Student: This site seems to ask for opposite things at once. It has exposed aromatic rings, which favor greasy partners, but lysines, aspartates and polar strand edges sit right beside them. How does one small binder satisfy both?

Tutor: That is the problem to keep in view. The target is a bacterial 8-oxo-dGTP diphosphatase, from a family of enzymes that clear oxidized nucleotides, and the binder is a nanobody, which reaches it mostly through its three CDR loops.

Student: Here are the starting sequences, which I'll number straight along each chain rather than by an antibody scheme.
Target: MTHVVVGIIIKNTKPESYLLVSSIKDFGKYTGYYYPVGGHVDEGEGELGALKRETKEELNVNIIKAKKIVDTDSDIKNQKTSWYLCEIDSYNFNIDSRELKDVGFFTKEEMGKMNIWPATKKIFKKYIFNKN
Starting nanobody: QVQLVESGGGLVQAGGSLRLSCAASRSISSIDVMGWYRQAPGKQRELVADITDDGDTNYADSVKGRFTIARDNAKNTAYLQMNSLKPEDTAVYYCNAVYFAGTPTKLWGQGTQVTVSS

The predicted pose of the binder on its target:
């Protein structure tokens, strides 16, 4: 059973913007597509602990606020994905260029014009952009 | 735990046809891209064809018009129909799955040999 955590990091700009990254790796049609930070929940680790660790490893920043949005299941791996809305302490990213091609904050309007992984688009549409 | 298993390879005369299958051990409805790569001895692995979950296809120029990729989510299987085979098509063919479930991920099958005799 695989457990993954994803952090949708919000920046309180006007309008609000969200942190997305893209991978240097070849994913065919989806090469260079954007997604939020995240990773596997290790044995004995909590969801928030994993999210903090992954964010520190990928971006070298600390999560200071987090709110769980939803759990989603995947048929493909017996996988659970836990999605969080987050804020971070710094916007001075130190990314690992062997893994990540880009990192940036994007507004809803900008995201509508970008190549974003379908699963990420679905979660933003349902839980972030349709929020009252 | 997800495994991709290729089948349908073998020896065929030039001009002949083969149909490769890639069976997933679990549902493929969550897989964003299913595809086929091939690797001839001493060469790098190259894309042959891929297909997205909404049906968009992409083909290498060398196989366009001869190969057709399809996916059947009900059977958890992707197919590569290979027609008008040439000796240059000889390679190990690998099934590939690309998906996002918290992170972008690639999975590979074990490969199936296709040999096209002249």

Tutor: One caution first. Every effect we discuss rests on how a structure prediction model scores the interface, so poses and outcomes alike are computed, not measured. In the starting model, V98, F100 and P104 of the binder's CDR3 lie against the target's F27, Y35 and W117. Nearby, binder Y99 covers target I76 and K77, and binder D56 in CDR2 forms a salt bridge with target K29.

Student: Step 1 is L to V at position 107, near the end of CDR3. L107 has no steady contact with the target. Is this mutation likely to be harmful to binding?

Tutor: No, likely neutral; the prediction hardly moves, and the starting design stays the incumbent. The model doesn't settle V107 into a clear position either. Swapping one greasy side chain for a slightly smaller one probably matters little where neither has a firm partner.

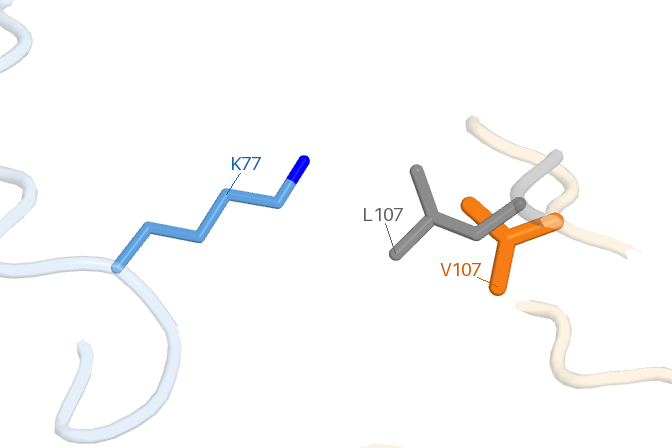
L to V at position 107 in the binder, with the old side chain in gray, the new one in orange and target residue K77 in blue. Dashes in these pictures mark polar contacts in a single prediction; a bond that most other predictions lack is treated as absent in the text.

Student: Step 2 is T to D at position 105, also in CDR3. T105 only grazes target F27. With this mutation, is binding to the target tightened or loosened?

Tutor: Tightened, by the look of the prediction, and by a plain margin. D105 forms a salt bridge with target K77, a loop residue. The likely reason is charge: an acid can pair with that lysine, and threonine cannot. The incumbent now carries D105.

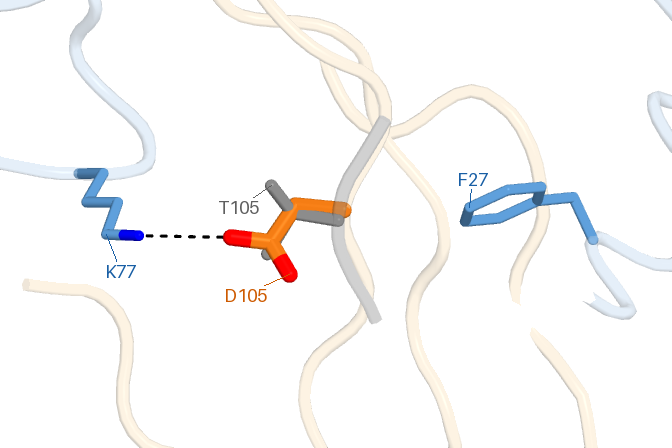
T to D at position 105 in the binder, with target residues F27 and K77.

Student: Step 3 is A to D at position 101, in the middle of CDR3. The backbone of A101 hydrogen-bonds to Q79 and T81 on a target strand, while its side chain is just a methyl group. Does the mutation compromise recognition of the target?

Tutor: No, predicted recognition improves, and by a large step. The backbone bonds remain, and the D101 side chain adds hydrogen bonds to target S74 and Q79 and rests against S74. Presumably a polar side chain suits these polar neighbors better than a methyl group does. D101 joins D105 in the incumbent.

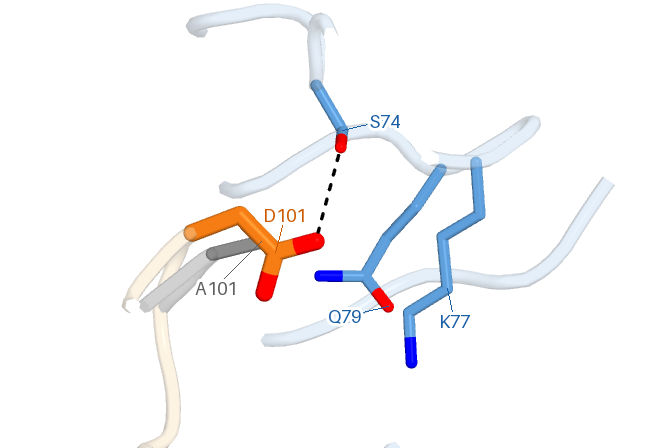
A to D at position 101 in the binder, with target residues S74, K77 and Q79.

Student: Step 4 makes two mutations together, V to R at position 98 and D to N at position 101. V98 sits against target F27 and W117, and D101 has the contacts you just described. Choose one label: beneficial, detrimental or neutral.

Tutor: Detrimental, and heavily so in the prediction; the incumbent stands. R98 keeps F27 but loses W117. N101 still hydrogen-bonds to S74, but its side-chain bond to Q79 is gone. A charged side chain in a greasy spot and a lost hydrogen bond could each contribute, and the pair can't tell us how much.

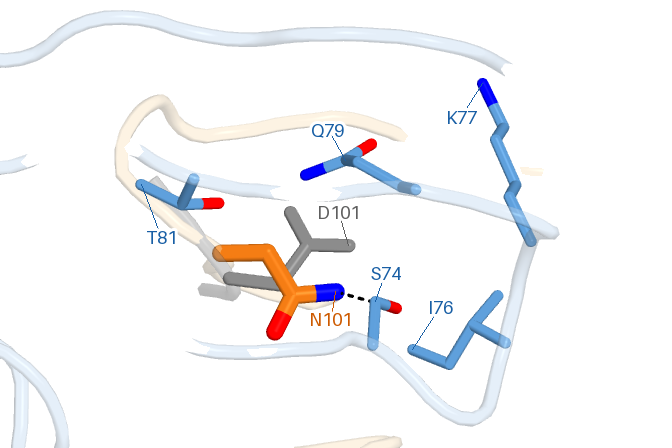
D to N at position 101 in the binder, with target residues S74, I76, K77, Q79 and T81.

Student: Step 5 is Y to F at position 99, in CDR3, which removes only a hydroxyl. Y99 lies on target I76 and K77. Is the interaction with the target likely to be reinforced?

Tutor: No, likely undermined, to a plain degree, so Y99 stays. F99 still covers I76 and K77, so its own contacts don't explain the drop. Elsewhere, binder V33 loses K29 and binder T52 loses Y30. My inference is that the hydroxyl helps at this polar edge, though this model shows no bond from it.

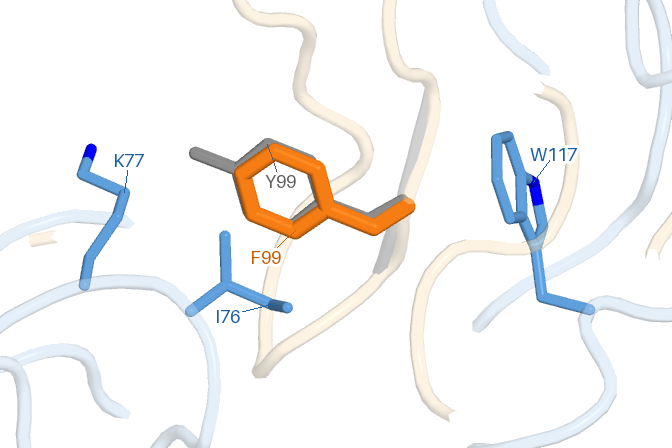
Y to F at position 99 in the binder, with target residues I76, K77 and W117.

Student: Step 6 is K to Q at position 106, late in CDR3. The K106 side chain hydrogen-bonds to the backbone of target D26 and rests on F27. Can this mutation be regarded as beneficial for engagement of the target?

Tutor: No, it is predicted to be strongly detrimental, and K106 is kept. Yet Q106 makes the same two contacts. What disappears is nearby: binder Y37 lets go of D26, and V33 of K29. The contacts at position 106 don't say why.

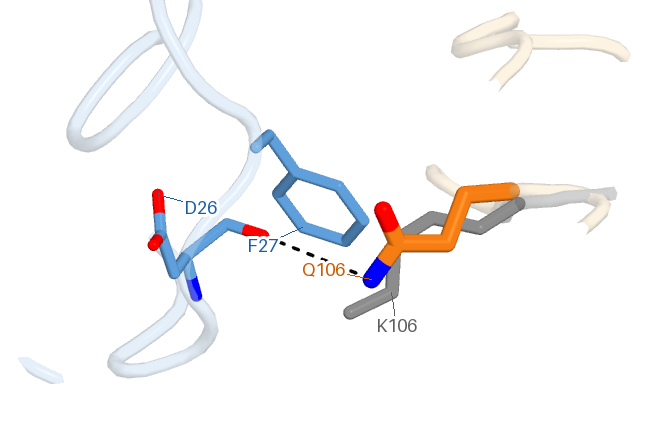
K to Q at position 106 in the binder, with target residues D26 and F27.

Student: Step 7 is T to I at position 57, in CDR2. T57 makes only marginal contact with target K29. Is the mutation likely to be harmful to binding?

Tutor: No, likely neutral; the prediction is about level, and the incumbent doesn't change. I57 has the same marginal contact with K29. A side chain at the rim probably has little say, greasy or polar.

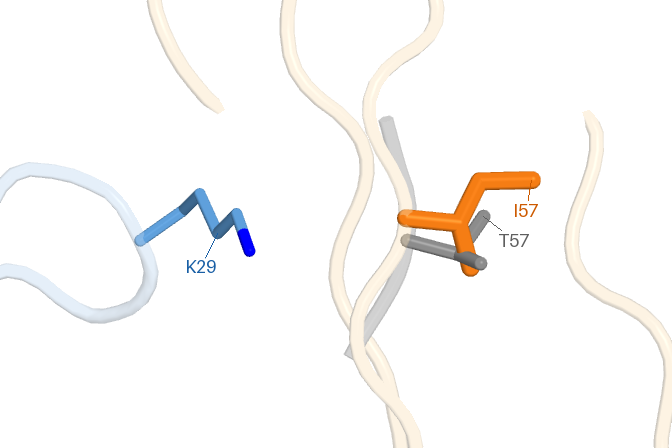
T to I at position 57 in the binder, with target residue K29.

Student: Step 8 is F to W at position 100, in CDR3. F100 sits among target Y35, W83 and W117. With this mutation, is binding tightened or loosened?

Tutor: Loosened, by the look of the prediction, and by a lot, so F100 stays. What makes it instructive is that W100 touches more of the target, adding P36, A119 and T120. Meanwhile binder Y37 loses D26 and V33 loses K29. Perhaps the larger ring system fits only at its neighbors' expense. More contact isn't automatically better.

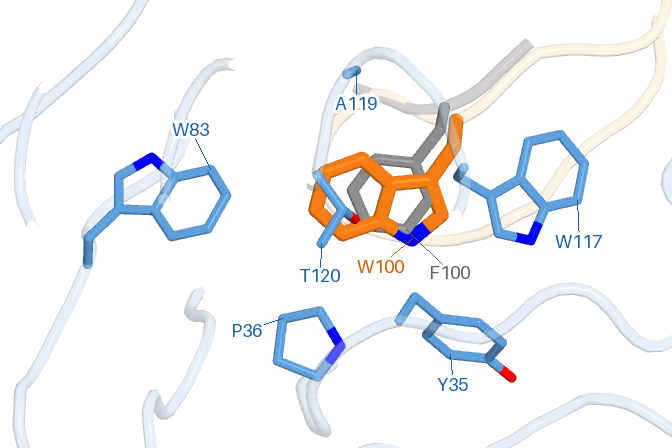
F to W at position 100 in the binder, with target residues Y35, P36, W83, W117, A119 and T120.

Student: Step 9 is I to V at position 28, in CDR1. I28 has no steady target contact. Does the mutation compromise recognition of the target?

Tutor: No, predicted recognition improves, by a plain margin. V28 now rests on target D75 and I76. Around it, binder R26 hydrogen-bonds to the backbone of D75, and S29 bonds to D75 through both backbone and side chain. The slightly smaller side chain may let CDR1 settle closer, but that is a guess. The incumbent now has V28, D101 and D105.

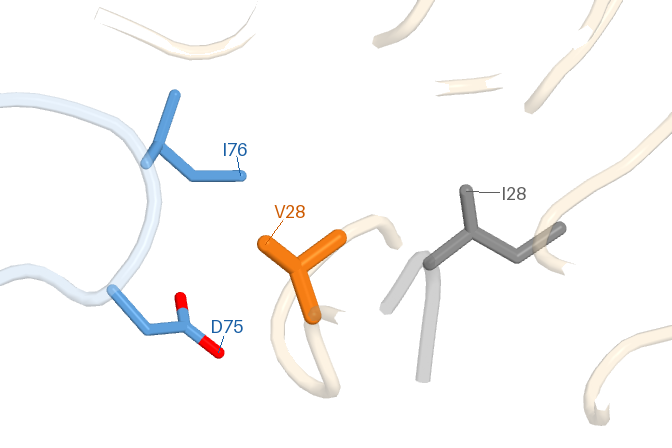
I to V at position 28 in the binder, with the old binder laid onto the new pose and target residues D75 and I76 shown.

Student: Step 10 repeats Y to F at position 99, this time on the new incumbent. Here Y99 rests on I76 and K77 and also hydrogen-bonds to K77. Which label fits: beneficial, detrimental or neutral?

Tutor: Detrimental, again to a plain degree in the prediction, and the incumbent holds. F99 still lies on I76 and K77, but the hydrogen bond to K77 is lost. That fits the idea that the hydroxyl matters. Some neighboring bonds go too, including the one from D101 to S74.

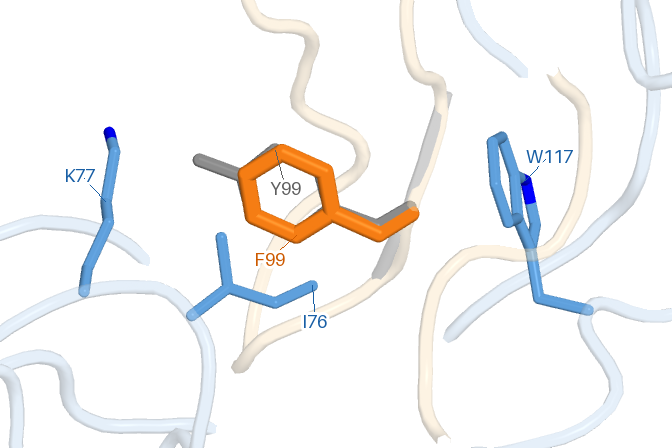
Y to F at position 99 in the binder, on the later incumbent, with target residues I76, K77 and W117.

Student: Step 11 pairs Y to I at position 99 with P to K at position 104, both in CDR3. Y99 has the contacts we just covered, and P104 sits on target F27, Y35 and W117. Is the interaction likely to be reinforced?

Tutor: No, likely undermined, and severely, so both residues stay. The model can't place I99 or K104 with any confidence. Isoleucine has neither ring nor hydroxyl, and lysine brings charge to an aromatic patch. Either could plausibly hurt, but they were changed together, so the blame can't be divided.

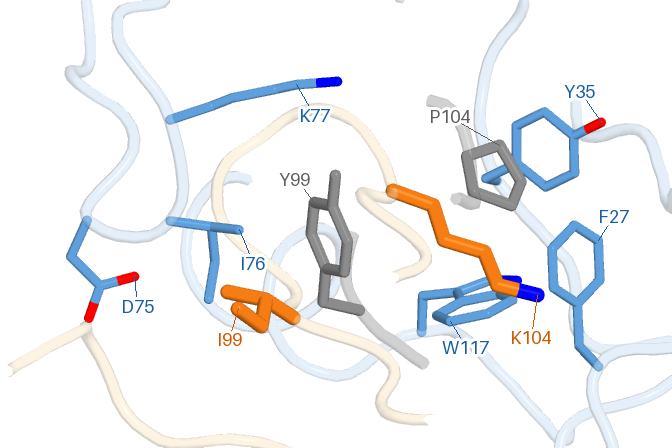
Y to I at position 99 and P to K at position 104 in the binder, laid onto the earlier design's pose, with target residues F27, Y35, D75, I76, K77 and W117.

Student: Step 12 is Y to R at position 99, alone. The tyrosine still covers I76 and K77 and hydrogen-bonds to K77. Can this be regarded as beneficial for engagement of the target?

Tutor: No, it is predicted to be strongly detrimental, and Y99 remains. R99 does gain a salt bridge with target D75 and keeps I76, but it loses K77. Binder S30 also gives up its hydrogen bonds to D75. A likely factor is that arginine puts a positive charge near a lysine.

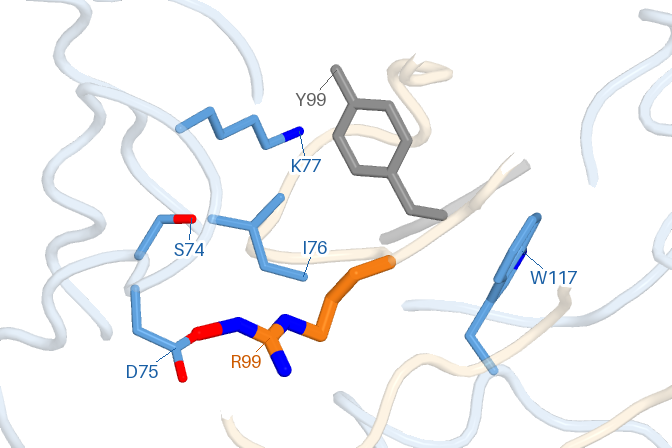
Y to R at position 99 in the binder, with target residues S74, D75, I76, K77 and W117.

Student: Step 13 pairs S to R at position 29 with D to F at position 32, both in CDR1. S29 hydrogen-bonds to D75 through backbone and side chain, and D32 sits against target Y30 and P118. Is the pair likely to be harmful to binding?

Tutor: Yes, likely very harmful, so the incumbent stays. R29 keeps its backbone bond and leans on D75, but loses the side-chain bond. F32 keeps Y30 and P118 and adds W117. Elsewhere, binder Q1 loses K77, and R26 loses the backbone of D75. Two bulkier side chains may disturb the loop, but we can't say which matters more.

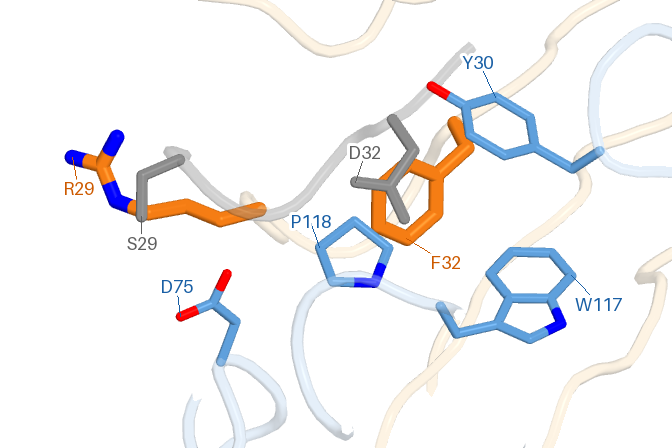
S to R at position 29 and D to F at position 32 in the binder, with target residues Y30, D75, W117 and P118.

Student: Step 14 is S to K at position 29, with no partner this time. S29 has the same two kinds of bond to D75. Is binding tightened or loosened?

Tutor: Seemingly neither; the prediction is about level, and S29 is kept. K29 of the binder loses the side-chain bond to D75 but keeps the backbone one. The backbone bond may be the part that counts. Lysine isn't arginine, though, so this doesn't prove that F32 caused the previous loss.

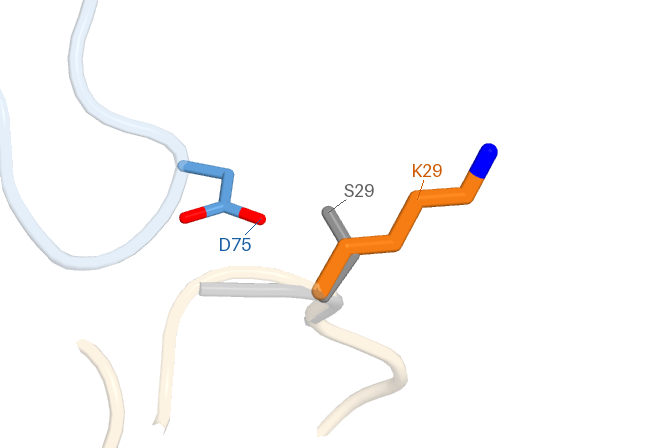
S to K at position 29 in the binder, with target residue D75.

Student: Step 15 pairs V to A at position 33, in CDR1, with K to Q at position 106. V33 rests on target K29 and Y30, while K106 bonds to the backbone of D26 and sits on F27. Does the pair compromise recognition of the target?

Tutor: No, predicted recognition improves, by a plain margin. Oddly, both residues touch less: A33 keeps only Y30, and Q106 only F27. Binder Y37 does gain a hydrogen bond to the backbone of G28, perhaps because the smaller alanine leaves room. K to Q at 106 looked very poor earlier, but that was alone and before V28, so the benefit belongs to the combination. The incumbent now has V28, A33, D101, D105 and Q106.

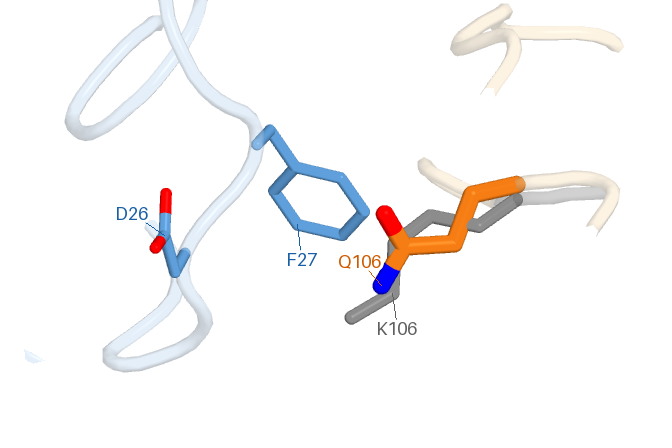
K to Q at position 106 in the binder, with target residues D26 and F27.

Student: Step 16 pairs A to L at position 33 with D to Y at position 101. A33 touches Y30, and D101 has its hydrogen bonds to S74 and Q79 plus backbone bonds to Q79 and T81. Which label: beneficial, detrimental or neutral?

Tutor: Detrimental, by a large predicted margin, so A33 and D101 stay. L33 spreads over target G28, K29 and Y30. Y101 still touches S74 and keeps the backbone bond to T81, but loses both side-chain hydrogen bonds and the backbone bond to Q79. Losing that polar network is a likely contributor, though L33 may share the blame.

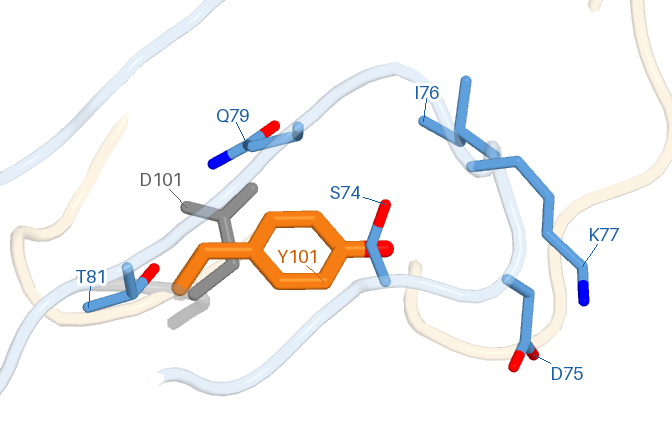
D to Y at position 101 in the binder, with target residues S74, D75, I76, K77, Q79 and T81.

Student: Step 17 pairs V to F at position 98 with Y to W at position 99. V98 rests on F27 and W117, and Y99 rests on I76 and bonds to K77. Is the interaction likely to be reinforced?

Tutor: No, likely undermined, and badly, so the incumbent survives. F98 keeps F27 but loses W117, and W99 keeps I76 but loses the bond to K77. Binder D50 also loses G28 and K29. Both new side chains are larger, and crowding may be the cause, but the two effects can't be separated.

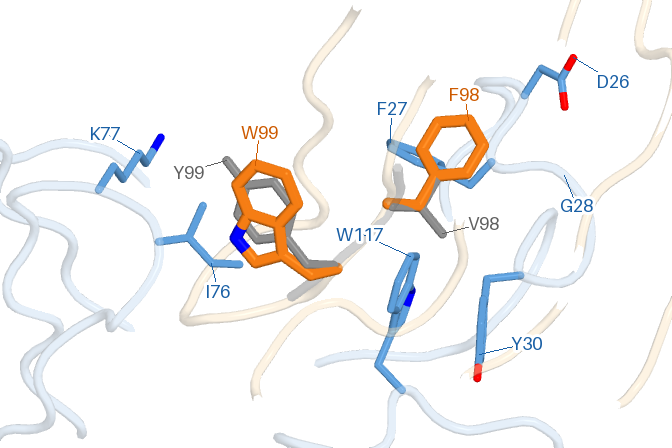
V to F at position 98 and Y to W at position 99 in the binder, with target residues D26, F27, G28, Y30, I76, K77 and W117.

Student: So which design comes out on top overall?

Tutor: The incumbent from step 15, with I28V, V33A, A101D, T105D and K106Q. It is predicted to be far better than the start, though whether it really binds is unknown.
Final nanobody: QVQLVESGGGLVQAGGSLRLSCAASRSVSSIDAMGWYRQAPGKQRELVADITDDGDTNYADSVKGRFTIARDNAKNTAYLQMNSLKPEDTAVYYCNAVYFDGTPDQLWGQGTQVTVSS

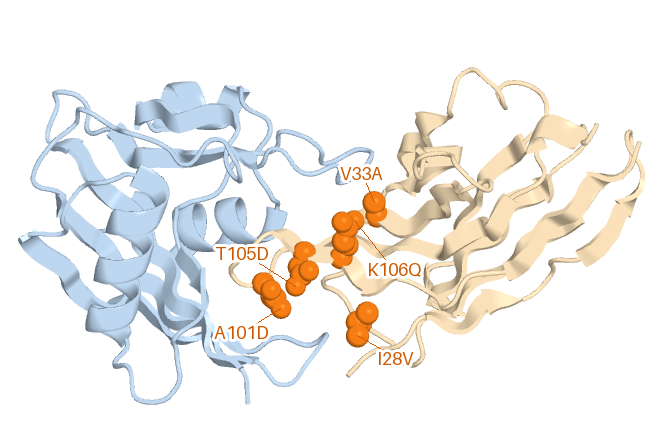
The whole final complex, with the target in pale blue, the binder in pale orange and the side chains that differ from the start as orange spheres.

Student: What, then, does this target want from a binder?

Tutor: The predictions favor a CDR3 that is greasy on one side and polar on the other. Against F27, Y35 and W117 of the target, they favor V98, F100 and P104. Tryptophan at 100 is heavily penalized even though it touches more. Replacing V98 with arginine or phenylalanine, or P104 with lysine, appears only in losing pairs, so those warnings are weaker.

On the polar side, an acid at 105 can pair with K77, and an aspartate at 101 can reach S74 and Q79. Alanine at 101 is clearly poorer; asparagine and tyrosine also fare badly there, but only alongside other mutations. Position 99 wants tyrosine, a ring with a hydroxyl. Phenylalanine costs something both times, arginine costs much more, and isoleucine and tryptophan fail in pairs.

In CDR1, valine at 28 is favored, with backbone bonding to D75 from position 29, where lysine is tolerated. Alanine at 33 and glutamine at 106 are favored together, but glutamine alone did badly in an earlier background, so test them as a pair. Positions 57 and 107 seem forgiving.

What to avoid, then, is bulk added just to gain contact, charge pushed among the aromatic rings, and positive charge beside K77.